# Design review: a minibinder against a Frankiaceae methyltransferase

The starting design was a 64-residue minibinder that gripped its target, a Frankiaceae methyltransferase or one domain of it, with two strands and two helices.

Target sequence: MLAHARALLTSSPAGRTAYLDVDLHDVEKILASDELAETIDLSEPVVLSLVAILHFFPDDQDPYGIVRRLLEAVPAGSHLVVTHATADHTPSMAQMIDAYHSRGIAAQARSADELARFFEGLDMVEPGIQLVNRWRPDPGTPTEMIVPAYGGVGRKN

Starting binder sequence: MNILLIKGSDPEKVIERIRKLYKELGDVSDEKEILKVFGEVVASFLSRSHKFIEENDNESYISF

The two are predicted to dock like this:
């Protein structure tokens, strides 16, 4: 948390922050919003950051279509940043997903191959899709620890 | 850099969302340690990816 906040503050000391109270399910409302138009210049490259959100969008909600629509709205040179829950290395993730389903909450863990579909057509920033602690780690990061999420960064060509 | 935050995407809400996903295993001590470290690792991933992407200072950020 602190490192993320520090990075944002360092990179935009003169910029503005705006809030839009619209759920990602309504992607067209987000793209048509006054808040976006007044805050973001979509003629210049942007970063689309989807962190720990897409696993609440099972395949029947077409999250691939949602991400594709967002990418269509941004120019070449823009980046897609995603983290996603996975059960590939963590059997307990499947139990957590089942618990969400028993409460009527939609959720779906995805494999590395399924996650790669969100990045289809993009140039992947090396090392591609990795467990989040193994993606360009800082020195001293516990890279042998299994964490239940992948991360990746793709650039729109 | 300008920033647009969509519903629930501020950094504290993102970490809370991650912790909520895993809380069903809540009292297993290894799971508690993983959840604590996981939030910091995800936040660090965001910082690391942002640093790499920032090849120019003007790139704006839309967080979902």
């Amino acid at each position: 948390m602190l490192a993320h906040a520090r990075a944002l503050l360092t990179s935009s000391p003169a910029g503005r922050t705006a809030y839009l109270d619209v759920d990602l399910h309504d992607v067209e409302k987000i793209l048509a919003s006054d808040e976006l138009a007044e805050t973001i210049d979509l003629s210049e490259p942007v970063v689309l950051s989807l962190v720990a959100i897409l696993h609440f969008f099972p395949d029947d909600q077409d999250p691939y279509g949602i991400v594709r629509r967002l990418l269509e709205a941004v120019p070449a040179g823009s980046h897609l940043v995603v983290t996603h829950a996975t059960a590939d290395h963590t059997p307990s993730m499947a139990q957590m997903i089942d618990a969400y389903h028993s409460r009527g909450i939609a959720a779906q863990a995805r494999s590395a191959d399924e996650l790669a579909r969100f990045f289809e057509g993009l140039d992947m920033v090396e090392p591609g899709i990795q467990l989040v602690n193994r993606w360009r780690p800082d020195p001293g990061t516990p890279t042998e620890m299994i964490v239940p999420a992948y991360g990746g960064v793709g650039r729109k060509n | 850099m300008n920033i647009l935050l969509i519903k629930g995407s501020d950094p504290e809400k993102v970490i809370e969302r991650i912790r909520k996903l895993y809380k069903e295993l809540g009292d297993v001590s290894d799971e508690k340690e993983i959840l604590k470290v996981f939030g910091e690792v995800v936040a660090s991933f965001l910082s690391r990816s942002h640093k790499f992407i920032e090849e120019n200072d003007n790139e704006s950020y839309i967080s979902f």

The binder's first strand paired with the target's backbone from Arg16 to Leu20, and its second with Val47 and Ser49. Its first helix reached the target's Ala52 and Tyr100, while its second set Phe45 against a largely hydrophobic surface including Val81, Val132 and Trp135.

However plausible, all structures and binding effects described here were computed, not measured. Each variant was built on, and compared with, the incumbent, meaning the best design up to that point.

## 1. p.Leu21Glu + p.Tyr22Phe

Once p.Leu21Glu + p.Tyr22Phe was introduced, the predicted interaction remained about as strong. The binder's Leu21 had rested against and hydrogen-bonded to the target's Tyr100, which Glu21 only grazed. Phe22 met the target's Met96 more fully than tyrosine had, and the pose moved. Gain and loss may have cancelled, and the starting design stayed.

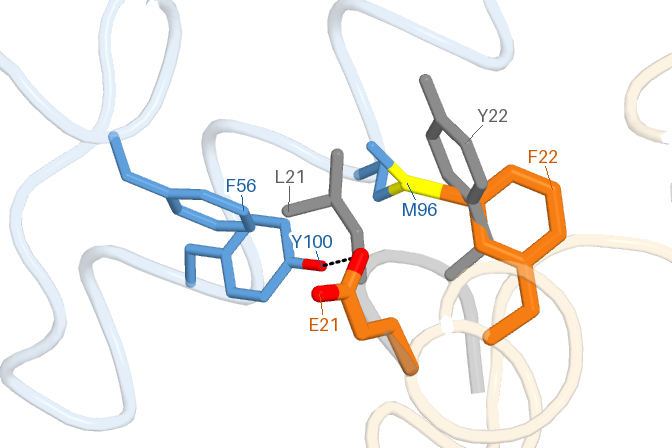
p.Leu21Glu + p.Tyr22Phe near target Phe56, Met96 and Tyr100, with the old binder overlaid on the new pose (old side chains gray, new orange, target blue). Throughout, dashed lines are the polar contacts of just the one model drawn; the text counts only contacts that most of the models share.

## 2. p.Phe52Val + p.Glu59Met

Predicted affinity following p.Phe52Val + p.Glu59Met increased, making this the incumbent. The binder's smaller Val52 exchanged the target's Val125 for Trp135 while keeping Arg136. Met59 gave up glutamate's hydrogen bond to the target's His79 but still lay along Pro45, Val46 and Val47. That nonpolar stretch may have suited an uncharged neighbor, though neither substitution was tested alone.

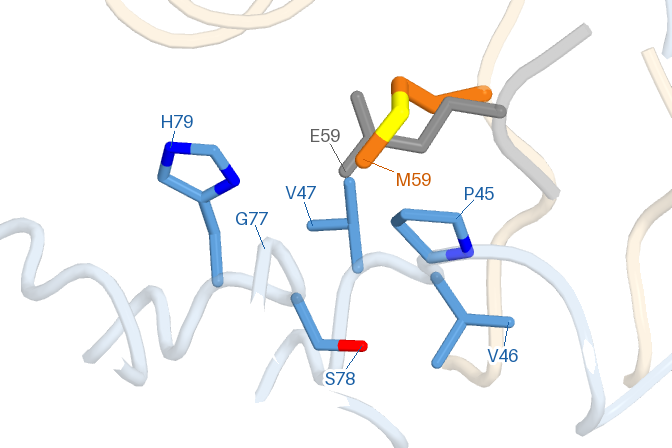
p.Glu59Met beside target Pro45, Val46, Val47 and His79.

## 3. p.Asn2Arg + p.Ser49Ala

With p.Asn2Arg + p.Ser49Ala on the binder, predicted binding went up, and both were kept. Asn2 had hydrogen-bonded to the target's backbone at Arg16 and Thr39; Arg2 instead lay against Tyr19, whose ring can accommodate arginine's flat, charged group. Ala49 touched the target's Trp135, as serine had.

The pose shifted too: the binder's Ile3 left the target's Arg16, and Met1 formed backbone bonds with Asp21 and Val22. This repositioning of the first strand may have mattered more than any one side-chain contact.

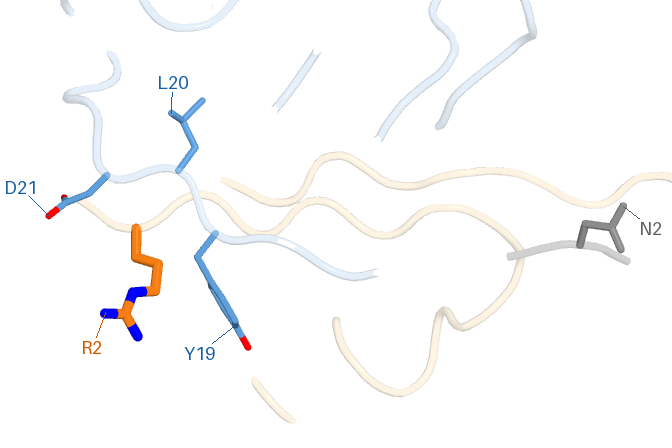
p.Asn2Arg near target Tyr19, Leu20 and Asp21, with the old binder overlaid on the new pose.

## 4. p.Val42Leu

The substitution p.Val42Leu was predicted to be affinity-enhancing and was carried forward. The binder's valine had only brushed the target's Val51 and Thr83, whereas leucine settled against Thr83 and Val132. Its extra reach probably filled space beside the surface held by the binder's Phe45.

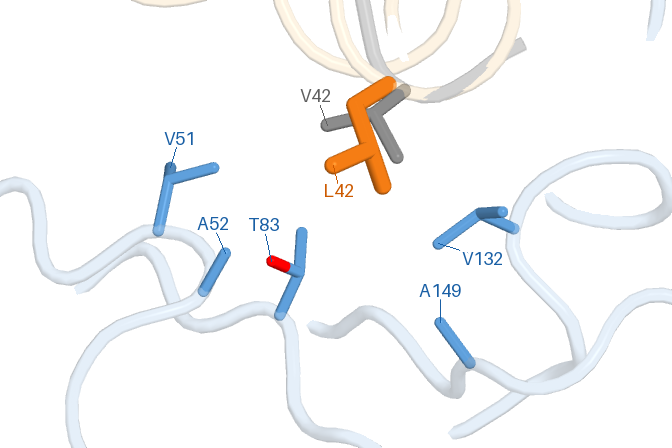
p.Val42Leu among target Val51, Thr83 and Val132.

## 5. p.Leu4Phe + p.Lys7Met + p.Phe38Ile + p.Arg48Tyr

The binder was changed by p.Leu4Phe + p.Lys7Met + p.Phe38Ile + p.Arg48Tyr. A large predicted impairment followed, and the variant was dropped. In an altered pose, Phe4 lost the target's Tyr19, Met7 lost the backbone pairing with Arg16, and Ile38 kept Pro148 but not Ala149.

Tyr48 lacked arginine's hydrogen bonds to the target's backbone at Val132, Trp135 and Arg136. Arginine can donate to several carbonyls at once and tyrosine cannot, but the damage could not be assigned to one substitution.

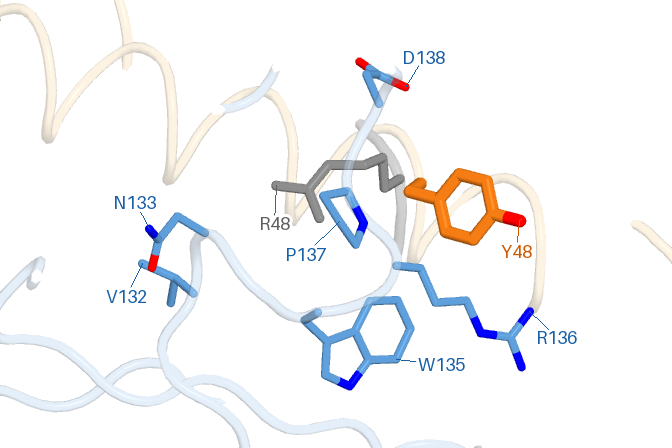
p.Arg48Tyr beside target Val132, Trp135, Arg136 and Asp138.

## 6. p.Ser9Asn + p.Asp10Leu + p.Val41Phe + p.His50Phe

Once p.Ser9Asn + p.Asp10Leu + p.Val41Phe + p.His50Phe was introduced, the modelled interaction strengthened, giving a new incumbent. The binder's Val41 had scarcely reached the target's Val132, but Phe41 spread across Asn133, Pro142, Met145 and Val147. From previously idle positions, Phe50 met the target's Val47, Leu10 met Gly15 and Asn9 skimmed Ala14. Added nonpolar coverage plausibly explained the joint gain.

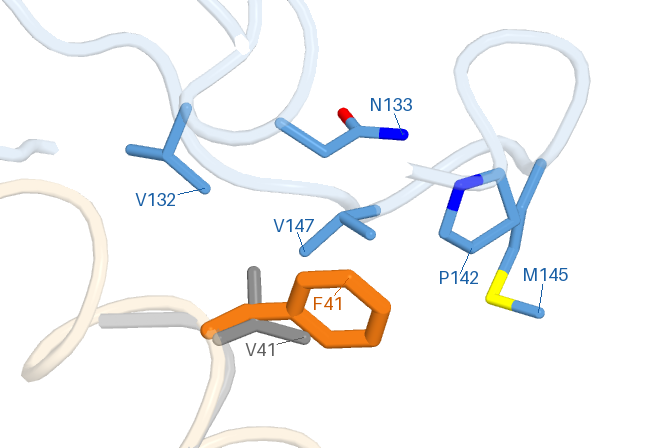
p.Val41Phe among target Asn133, Pro142, Met145 and Val147.

## 7. p.Arg2Lys + p.Leu46Asp

Computed affinity following p.Arg2Lys + p.Leu46Asp decreased sharply, so the incumbent stood. The binder's Lys2 lost the target's Tyr19, and Met1 lost its pairing with Val22 as the pose moved. Asp46 traded leucine's contact with the target's Val51 for a hydrogen bond to Ser49, probably poor compensation for placing a charge on a hydrophobic face. Either substitution could have contributed.

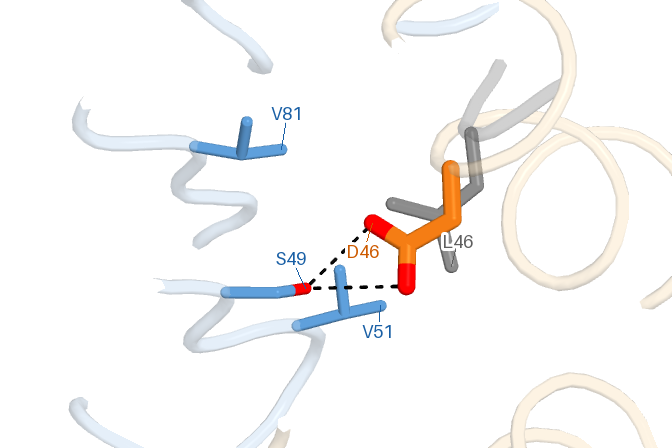
p.Leu46Asp near target Ser49, Val51 and Val81.

## 8. p.Phe45Val + p.Leu46Trp

With p.Phe45Val + p.Leu46Trp on the binder, predicted binding fell steeply, and neither was kept. No reliable pose emerged, so the new contacts were unknown. The binder's Phe45 had covered the target's Val81, Thr83, Val132, Trp135, Gly151 and Gly152. Valine may have left that site underfilled, while tryptophan may have crowded the space where Leu46 met the target's Val51.

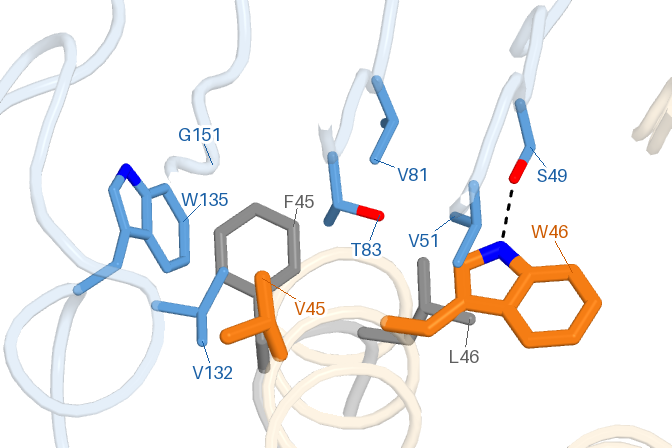
p.Phe45Val + p.Leu46Trp with target Val51, Val81, Thr83, Val132 and Trp135.

## 9. p.Pro11Ser + p.Asp27Glu + p.Asn58Val + p.Met59Asn

The set p.Pro11Ser + p.Asp27Glu + p.Asn58Val + p.Met59Asn was predicted to be affinity-enhancing and became the incumbent. The binder's Val58 took up the target's Pro45 and Val46, which Met59 had covered, while Asn59 disengaged. Binder positions 11 and 27 made no lasting contact before or after.

Elsewhere, the binder's Asn9 gained a backbone pairing with the target's Ala14, and Ser60 reached Val46. The benefit may have come from these small adjustments together.

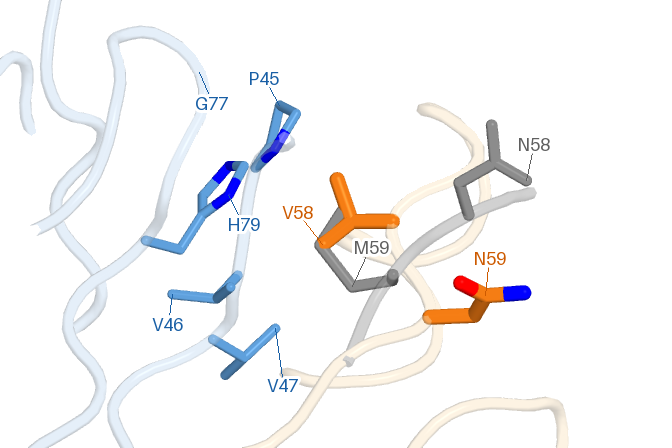
p.Asn58Val + p.Met59Asn near target Pro45, Val46 and Val47, with the old binder overlaid on the new pose.

## 10. p.Phe38Leu + p.Asn56Glu

The binder was changed by p.Phe38Leu + p.Asn56Glu. No net effect on binding was predicted, and the pair was not adopted. Phe38 had spanned the target's Val147, Pro148 and Ala149, whereas Leu38 just brushed Val147. Glu56 formed a salt bridge with the target's Arg155 where asparagine had been idle. These changes either offset each other or both mattered little.

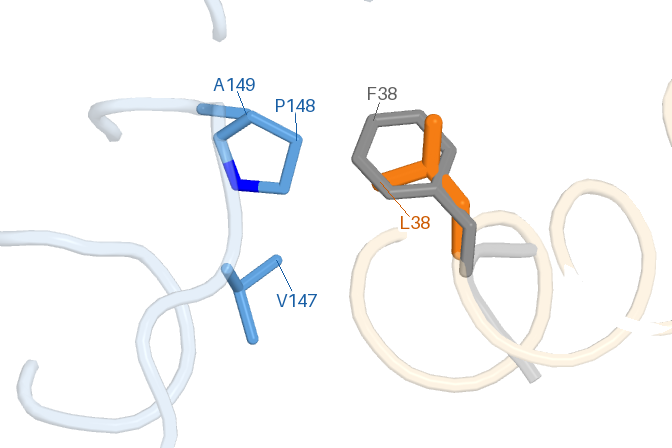
p.Phe38Leu beside target Val147, Pro148 and Ala149.

## 11. p.Met1Val + p.Leu4Thr

Once p.Met1Val + p.Leu4Thr was introduced, the predicted interaction weakened, and the variant was set aside. The binder's Val1 still paired with the target's Val22 but lost Asp23 and the hydrogen bond to Asp21. Thr4 still touched the target's Tyr19. The shorter side chains may have seated the strand less snugly, despite a new salt bridge from the binder's Arg2 to the target's Asp21.

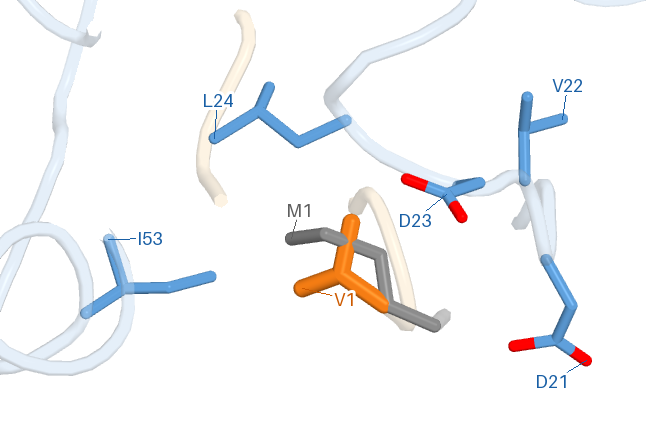
p.Met1Val near target Asp21, Val22, Asp23, Leu24 and Ile53.

## 12. p.Asn56Glu

Predicted affinity following p.Asn56Glu alone was roughly maintained, and the incumbent remained. The binder's Glu56 again bridged to the target's Arg155, perhaps gaining little because water competes for surface charges. This suggested that the bridge had not been masking a large cost at binder position 38 in variant 10.

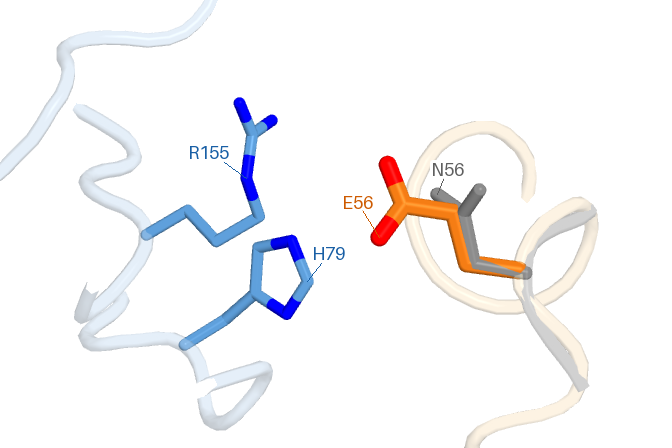
p.Asn56Glu with target His79 and Arg155.

## 13. p.Phe50Asn

With p.Phe50Asn on the binder, predicted binding dropped markedly, and phenylalanine was retained. Its ring had rested on the target's Val47; asparagine lost that contact and only grazed Leu9. The binder's Met1 and Arg48 also lost contacts. As a lone substitution, this indicated that Phe50 mattered more than its modest footprint suggested, probably by burying nonpolar surface.

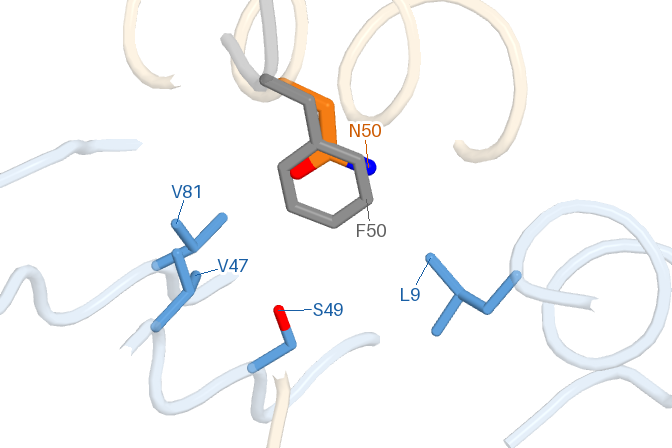
p.Phe50Asn near target Leu9, Val47, Ser49 and Val81.

## 14. p.Leu10Ile + p.Arg48Lys + p.Ala49Glu + p.Ser63Glu

The set p.Leu10Ile + p.Arg48Lys + p.Ala49Glu + p.Ser63Glu was predicted to be strongly affinity-reducing and was discarded. The binder's Ile10 let go of the target's Ala14, Gly15 and Arg16. Lys48 gained a salt bridge to the target's Asp138 but lost the backbone bonds to Val132 and Trp135.

Glu49 pressed a charge against the target's Val81, Trp135 and Val153, a likely penalty, while Glu63 hydrogen-bonded to its Ser49. The new polar contacts apparently could not offset the combined costs.

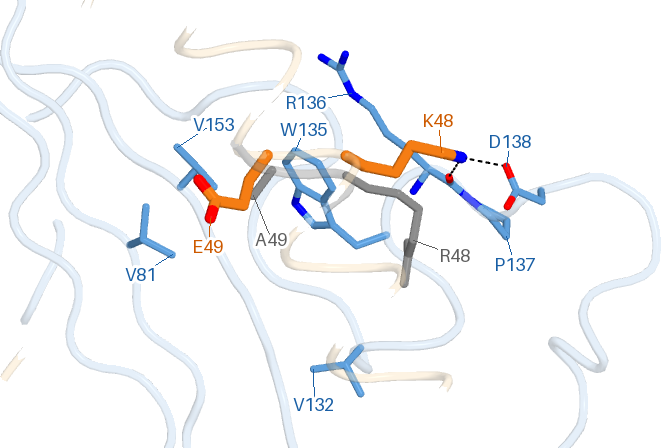
p.Arg48Lys + p.Ala49Glu among target Val81, Trp135, Arg136, Asp138 and Val153.

## 15. p.Ile3Ala + p.Phe45Leu + p.Tyr61Leu + p.Ile62Ser

The binder was changed by p.Ile3Ala + p.Phe45Leu + p.Tyr61Leu + p.Ile62Ser. Severe impairment was predicted, with no dependable pose, and the incumbent held. The binder's Ile3 had covered the target's Leu20 and Ile30, Tyr61 its Val47, and Ile62 its Leu36, Ile40 and Leu48. Shrinking these along with Phe45 probably removed too much packing at once.

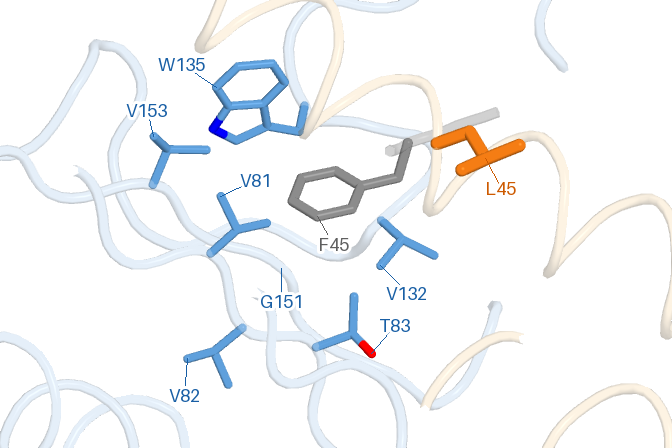
p.Phe45Leu near target Val81, Thr83, Val132 and Trp135, with the variant overlaid on the earlier design's pose.

## 16. p.Asp57Gly

Once p.Asp57Gly was introduced, the modelled interaction persisted essentially unaltered, and aspartate stayed. Neither residue engaged the target steadily from this binder loop position, which probably explained the tolerance.

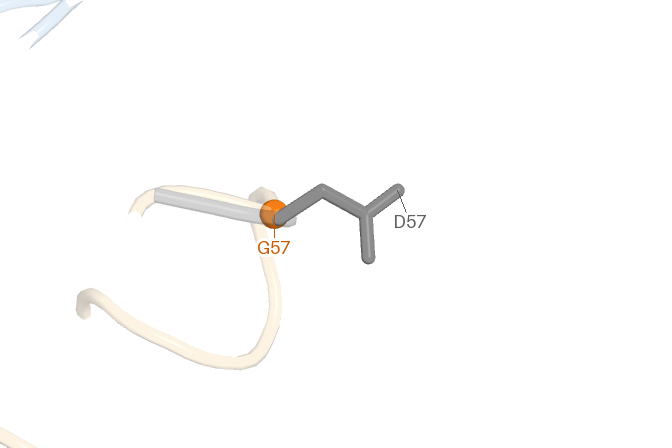
p.Asp57Gly, with no target residue near enough to draw.

## 17. p.Lys36Glu + p.Asn56Glu

Computed affinity following p.Lys36Glu + p.Asn56Glu was about level, leaving the incumbent in place. Binder position 36 stayed out of steady contact with either charge, and Glu56 once more reached the target's Arg155 without evident benefit.

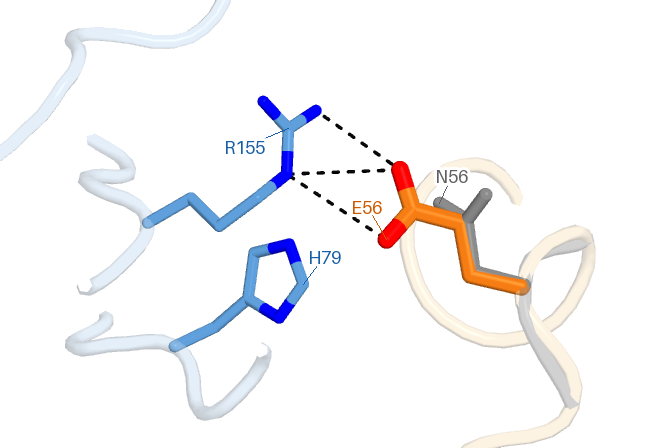
p.Asn56Glu beside target His79 and Arg155.

## The resulting design

The best design was variant 9, which also carried the changes from variants 2, 3, 4 and 6, with asparagine superseding methionine at position 59. It had a confidently modelled interface and was predicted to bind far better than the start.

Final binder sequence: MRILLIKGNLSEKVIERIRKLYKELGEVSDEKEILKVFGEFLASFLSRAFKVIEENDVNSYISF

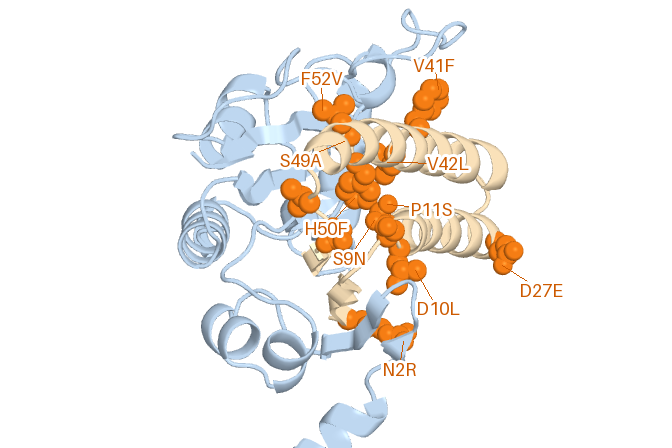
The whole final complex, with the target pale blue, the binder pale orange and side chains differing from the start as orange spheres.

## What the predictions favored

The predictions favored two backbone-paired binder strands, one along the target's Ala14 to Val22 and one along Val47 to Ser49. These carried hydrophobic side chains at Met1, Ile3, Leu5, Ile62 and Phe64, with Arg2 and Leu4 against the target's Tyr19. Nearby, the binder's Leu10 and Val58 added nonpolar cover.

On the binder's second helix, they favored aromatic rings at 41, 45 and 50, leucines at 42 and 46, a small uncharged residue at 49, and arginine at 48 to bond with the target's backbone around Trp135. Single substitutions directly supported Leu42 and Phe50; the other preferences rested on combined changes and contacts.

They disfavored variants that shrank the hydrophobic anchors, loosened the first strand, replaced Arg48, or put polar or charged groups at binder positions 46, 49 or 50. Changes at 36 and 57, and a salt bridge to the target's Arg155, offered no predicted gain.